# Reading a minibinder interface on a nucleotidyltransferase

A phenylalanine on one of the target's helices presents its ring to the binder, with a tyrosine nearby and acidic residues around the site. The target is a polymerase beta nucleotidyltransferase domain-containing protein from Bacillota, possibly just one domain of it, and the binder is a helical miniprotein of 76 residues. None of these binders has been made or assayed, so every structure and outcome is a prediction.

Target sequence: MTKTEIENQIRQLLVKYNAEYALLFGSYARGEETENSDVDVVVFGGDGFKKYNIFAFAEDLRQLTGKDVDAFEICEIDKSTPFYDNVIKEGIKIA

Starting binder: QSVNEVVTRRIRNYKESQEKDGSITLEELRQQLIEKLEEMKKRAGFPRKMQIERMLDLIKEDPEEFKEYVNLMINR

Each candidate is built on, and compared with, the current lead, which at first is the starting binder. Edits always refer to binder positions.

## Helix 1 and the target's F55

The first candidate is N4D. The binder's N4, in helix 1, only grazes the target's F55, A58, E59, R62 and V69. This variant's predicted binding falls far short of the current lead's. D4 stays in faint contact with F55, A58 and E59, and placing a negative charge near E59 is a plausible cost.

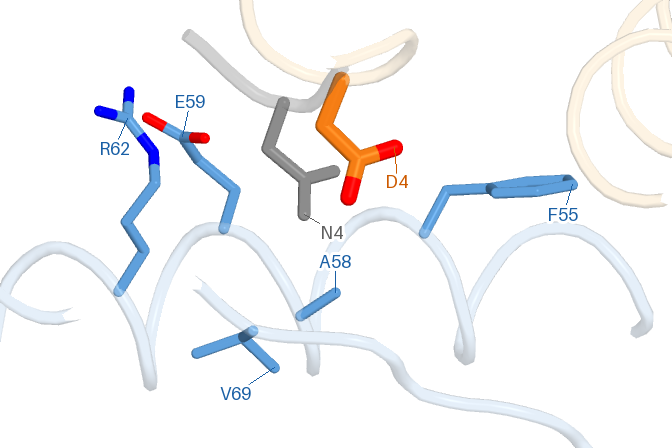
N4D beside the target's F55, A58, E59, R62 and V69, with the old side chain gray, the new one orange and target residues blue. In every panel, a dashed line is a polar contact in that particular model; a bond that most other predictions lack is treated as absent in the text.

M55K changes a helix 3 methionine that rests against the target's F55. With this edit, predicted affinity falls sharply. K55 still lies against the ring, so the contacts do not explain the drop, though sheltering a charge from water may be costly in this setting.

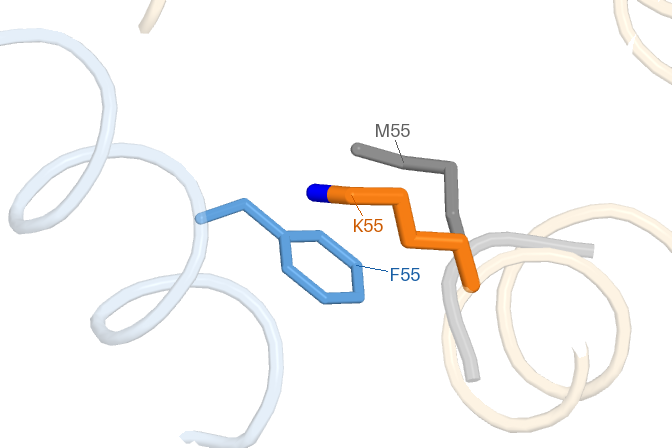
M55K beside the target's F55.

N4R puts an arginine in place of the lightly engaged asparagine. Applied to the current lead, it yields a much looser predicted binder. R4 meets the target's A58, hydrogen-bonds to the V69 backbone and forms a salt bridge with D70, but the binder's M50 loses the target's F83. Since either charge fares badly, position 4 may prefer a compact, neutral residue.

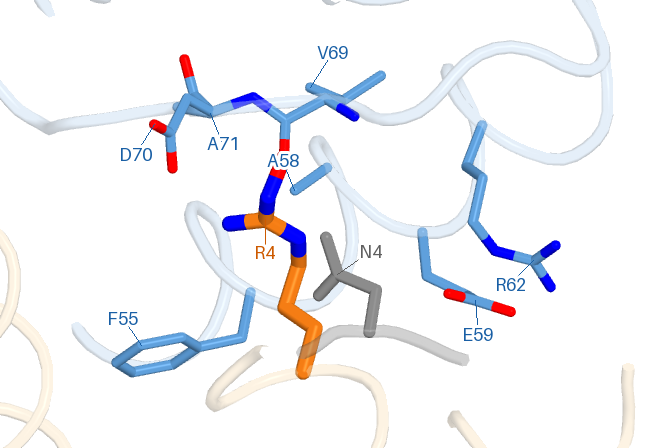
N4R with the target's F55, A58, E59, R62, V69, D70 and A71.

## Helix 4 beside the target's K51 and Y52

E65Y replaces a helix 4 glutamate that just brushes the target's K51 and Y52. Compared with the current lead, it is predicted to reduce affinity. Y65 presses against both residues and hydrogen-bonds to the K51 backbone. These added contacts do not account for the loss, but the ring may be too bulky here.

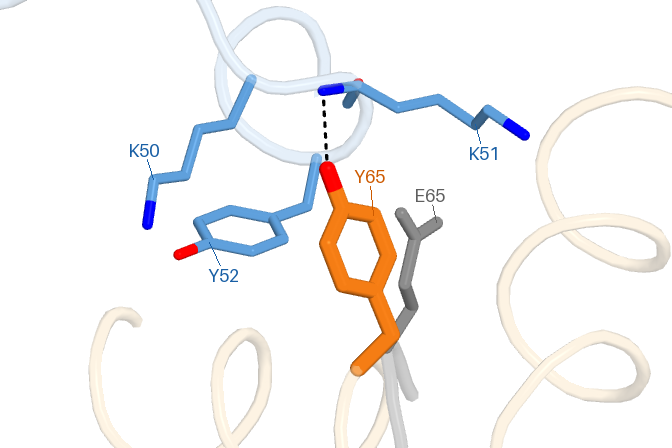
E65Y with the target's K50, K51 and Y52.

E65A trims the same marginal glutamate to a methyl group. This variant's predicted binding parallels that of the current lead, which stays in place. A65 keeps only a faint touch on the target's Y52. The glutamate seems to contribute little, so losing its charge is an unlikely explanation for the tyrosine's result.

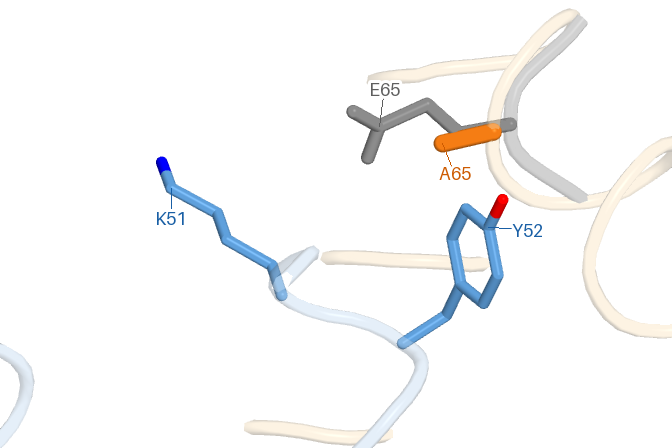
E65A with the target's K51 and Y52.

## The aromatic face and the neighbouring strand

The next candidate is N4R+M55L+Y69F. Besides the light contacts of N4, the binder's M55 sits on the target's F55, and its Y69, in helix 4, on Y52 and F55. With these edits, predicted affinity drops steeply. L55 and F69 keep the same partners, while R4 lies against the target's F55 and A58 and bonds to the A71 backbone. Among other shifts, the binder's T8 loses its hydrogen bond to E59, and M50 again leaves F83. N4R is damaging alone and could explain the result, leaving the other edits unjudged.

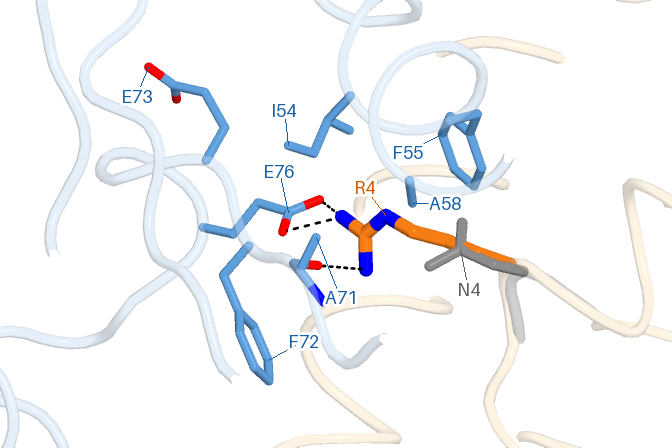
N4R, with the old binder laid onto the new pose, near the target's I54, F55, A58, A71, F72, E73 and E76.

R48K+M55K+L58F lies wholly in helix 3. The binder's R48 has no lasting target contact, M55 touches the target's F55, and L58 touches Y52 and F55. The combination yields a tighter predicted binder and becomes the current lead, with all three edits carried forward.

K48 forms salt bridges with the target's D38 and D68, K55 stays on F55, and the binder's F58 spreads across K51, Y52 and F55. The binder's N4 gains a hydrogen bond to the V69 backbone, and its E5 no longer sits close to the like-charged D68. Better charge pairing and broader aromatic packing may both help, but no edit can be credited individually. M55K, harmful alone, is either offset or better accommodated here.

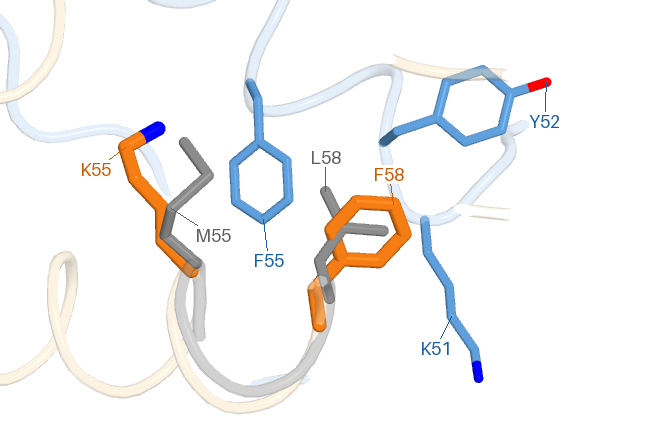
L58F and M55K with the target's K51, Y52 and F55.

Q51F changes a helix 3 glutamine that, in the current lead, hydrogen-bonds to the target's D70 and rests on F72. The edit is predicted to enhance affinity, and this candidate becomes the current lead. F51 nestles among the target's F55, A58, D70, A71 and F72, while the binder's P47 gains contact with F25. A nonpolar side chain in this largely hydrophobic hollow appears to be worth more than the hydrogen bond it replaces.

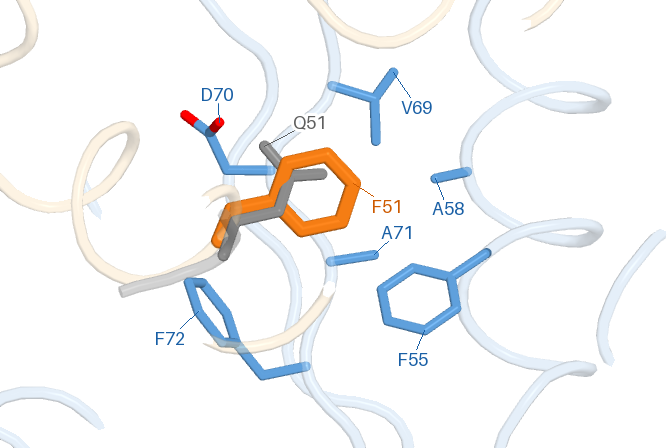
Q51F with the target's F55, A58, V69, D70, A71 and F72.

## Along helices 3 and 4

K60R alters a helix 3 lysine with no stable contact to the target. The variant's predicted binding matches the current lead's, and the edit is not kept. R60 also stays clear of the target, as might be expected for a swap that conserves charge away from the interface.

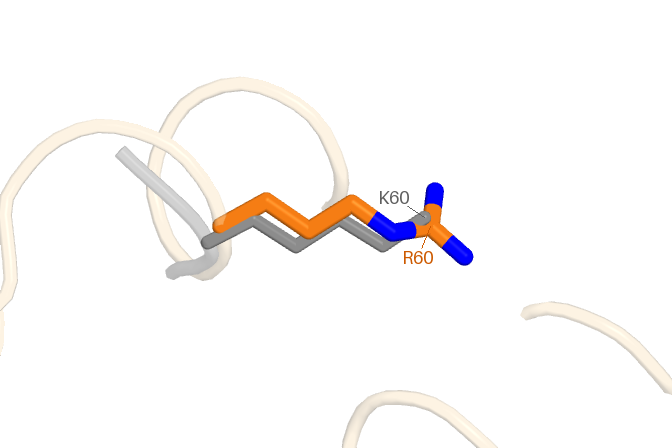
K60R, with no target residue close enough to be drawn.

L72E replaces a helix 4 leucine that leans on the target's Y52. With this edit, predicted affinity falls. E72 hardly reaches the tyrosine, and the binder's E68 loses its hydrogen bond to it. The leucine probably provides nonpolar cover that steadies this corner.

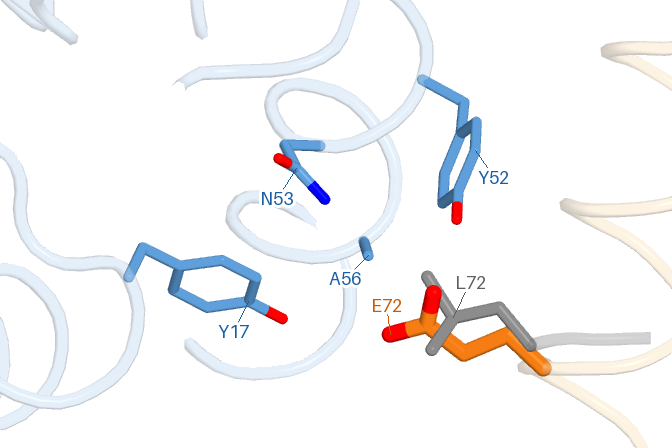
L72E with the target's Y17, Y52, N53 and A56.

E5V+P47T+F58Y spans helices 1 and 3. The binder's E5 touches the target's R62, P47 touches F25, D40, D70 and F72, and F58 covers K51, Y52 and F55. Together, the edits yield a looser predicted binder. V5 and Y58 keep their partners, but T47 lacks the D40 contact. The binder's E68 loses its bond to Y52, although K48 gains a salt bridge with D70. Added hydroxyls on packed surfaces, or the missing proline, could be responsible, and the causes cannot be separated.

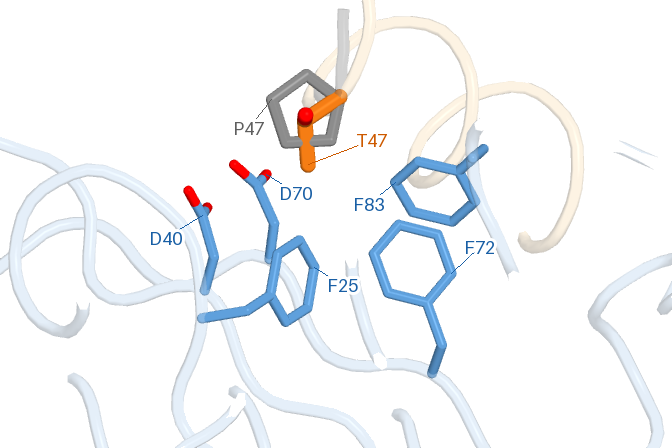
P47T with the target's F25, D40, D70, F72 and F83.

R54I changes a helix 3 arginine that now lies against the target's E76, without the salt bridge of the starting design. It is predicted to preserve affinity and is not carried forward. I54 contacts the target's F55, F72 and E76, and the binder's M50 picks up I77. Extra nonpolar packing may balance the loss of a positive charge near E76.

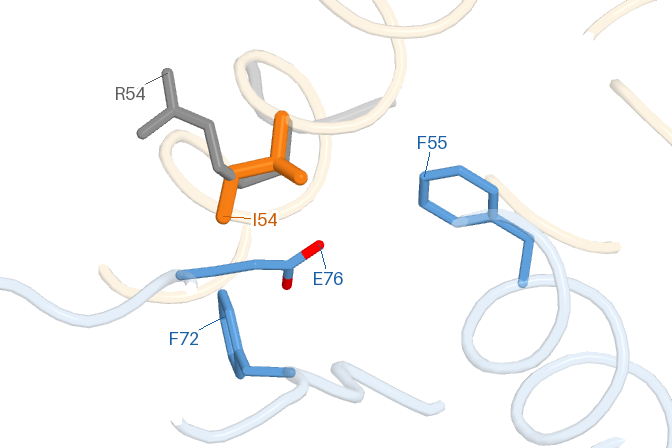
R54I with the target's F55, F72 and E76.

## Around the target's F72, F83 and Y52

F46Y adds a hydroxyl to a binder loop residue that rests on the target's F83. This variant's predicted binding is on a par with the current lead's, so the lead is unchanged. Y46 keeps the same contact, suggesting that there is room for the hydroxyl but no use for it.

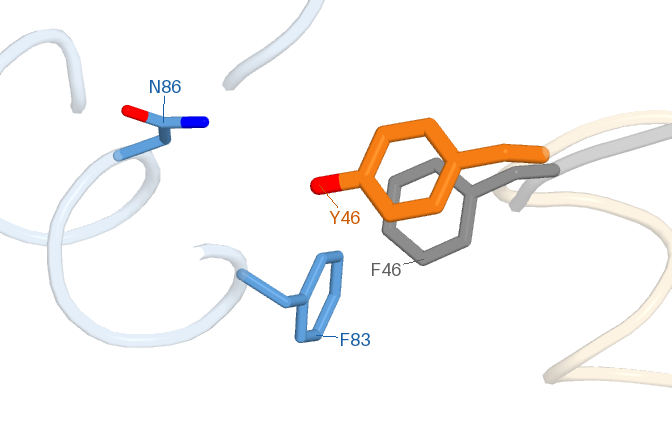
F46Y with the target's F83 and N86.

F51M replaces the binder ring seated among the target's F55, A58, D70, A71 and F72. Predicted affinity holds steady, and the current lead keeps its phenylalanine. M51 contacts only D70 and F72. The binder's S2 loses a hydrogen bond to D68 and P47 leaves F25, while K48 gains a salt bridge with D70. Nonpolar character seems to matter more here than aromaticity.

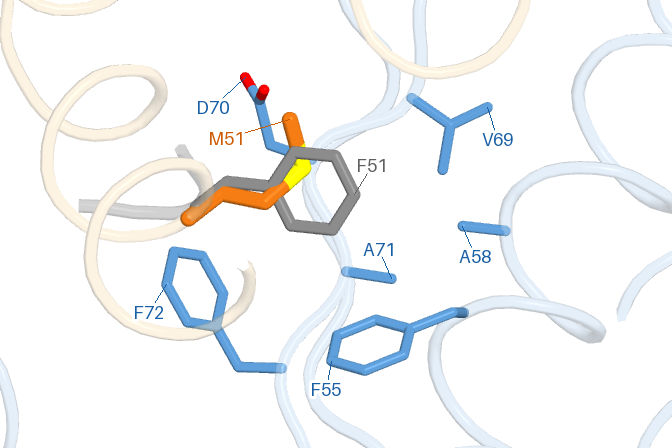
F51M with the target's F55, A58, V69, D70, A71 and F72.

In K36A+Y69F+L72E, the binder's K36, in helix 2, has no steady target partner, Y69 touches the target's Y52 and F55, and L72 touches Y52. These edits yield a far looser predicted binder. A36 remains uninvolved and the helix 4 replacements keep their partners, but the pose shifts. The binder's S2 and N4 lose their hydrogen bonds to D68 and the V69 backbone. L72E, unfavorable alone, probably contributes. Y69F appears only alongside edits that are harmful by themselves, so its own effect is unknown.

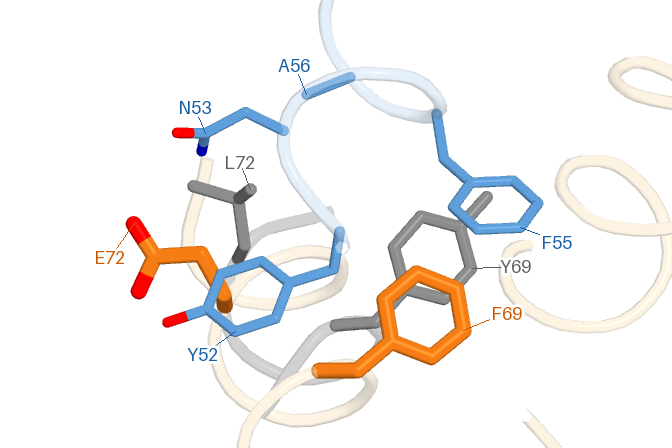
Y69F and L72E with the target's Y52, N53, F55 and A56.

F46N removes the binder's loop ring from the target's F83. Compared with the current lead, it is predicted to leave affinity about the same, and it is not kept. N46 makes no stable target contact, so this ring pairing appears dispensable, perhaps because the binder's M50 also covers F83.

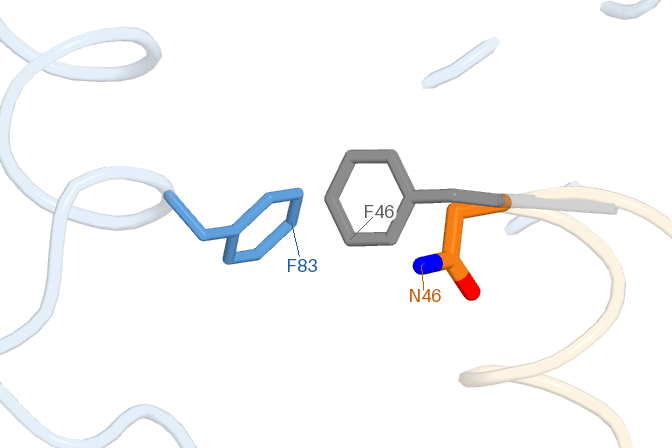
F46N with the target's F83.

## The binder's N-terminus and helix 4

In S2Y+N4Q+E68K, each original residue makes a hydrogen bond: the binder's S2 to the target's D68, N4 to the V69 backbone, and E68 to Y52. N4 also touches A58. This variant is predicted to bind far more weakly than the current lead.

Y2 lies against the target's R62 and D68, and K68 against Y52, both without the former hydrogen bonds. Q4 keeps the backbone bond and reaches E59 and R62, while the binder's T8 loses E59 entirely. New salt bridges, from the binder's E5, K48 and K55 to the target's R62, D70 and E59 respectively, do not compensate. Crowding near helix 1 and the lost hydrogen bonds are plausible causes, though no edit is isolated.

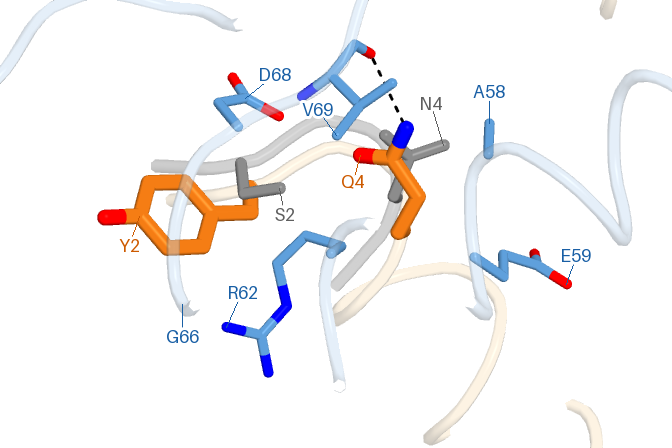
N4Q and S2Y with the target's A58, E59, R62, G66, D68 and V69.

## What the target favors

The best design overall carries R48K+Q51F+M55K+L58F. Its modelled interface is confident, and it is predicted to bind far better than the starting binder.

Final binder: QSVNEVVTRRIRNYKESQEKDGSITLEELRQQLIEKLEEMKKRAGFPKKMFIERKLDFIKEDPEEFKEYVNLMINR

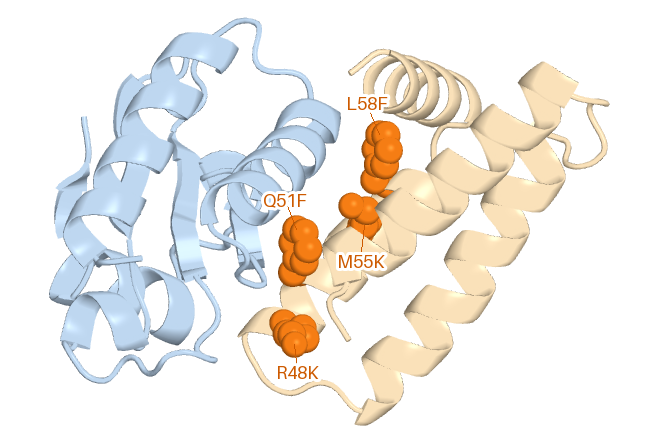
The final complex, with the target pale blue, the binder pale orange and side chains that differ from the start shown as orange spheres.

The predictions favor nonpolar coverage of the target's Y52, F55 and F72. Binder position 51 suits phenylalanine or methionine, and position 72 does better with leucine than glutamate. F58 over the aromatic face and K48 beside the target's D38 and D68 are supported only as a package with K55. The binder's P47, M50, Y69 and M73 complete the packing, while S2, N4, T8 and E68 supply hydrogen bonds and R76 pairs with the target's D60, though most of these are never varied alone.

Binder positions 46, 54 and 60 tolerate the replacements tried, and position 65 accepts alanine. The predictions argue against a charge at position 4, tyrosine at 65, glutamate at 72, and lysine at 55 without its companion edits. They favor keeping the small, neutral N4 and the existing hydrogen bonds over adding side chains simply because they touch more of the target.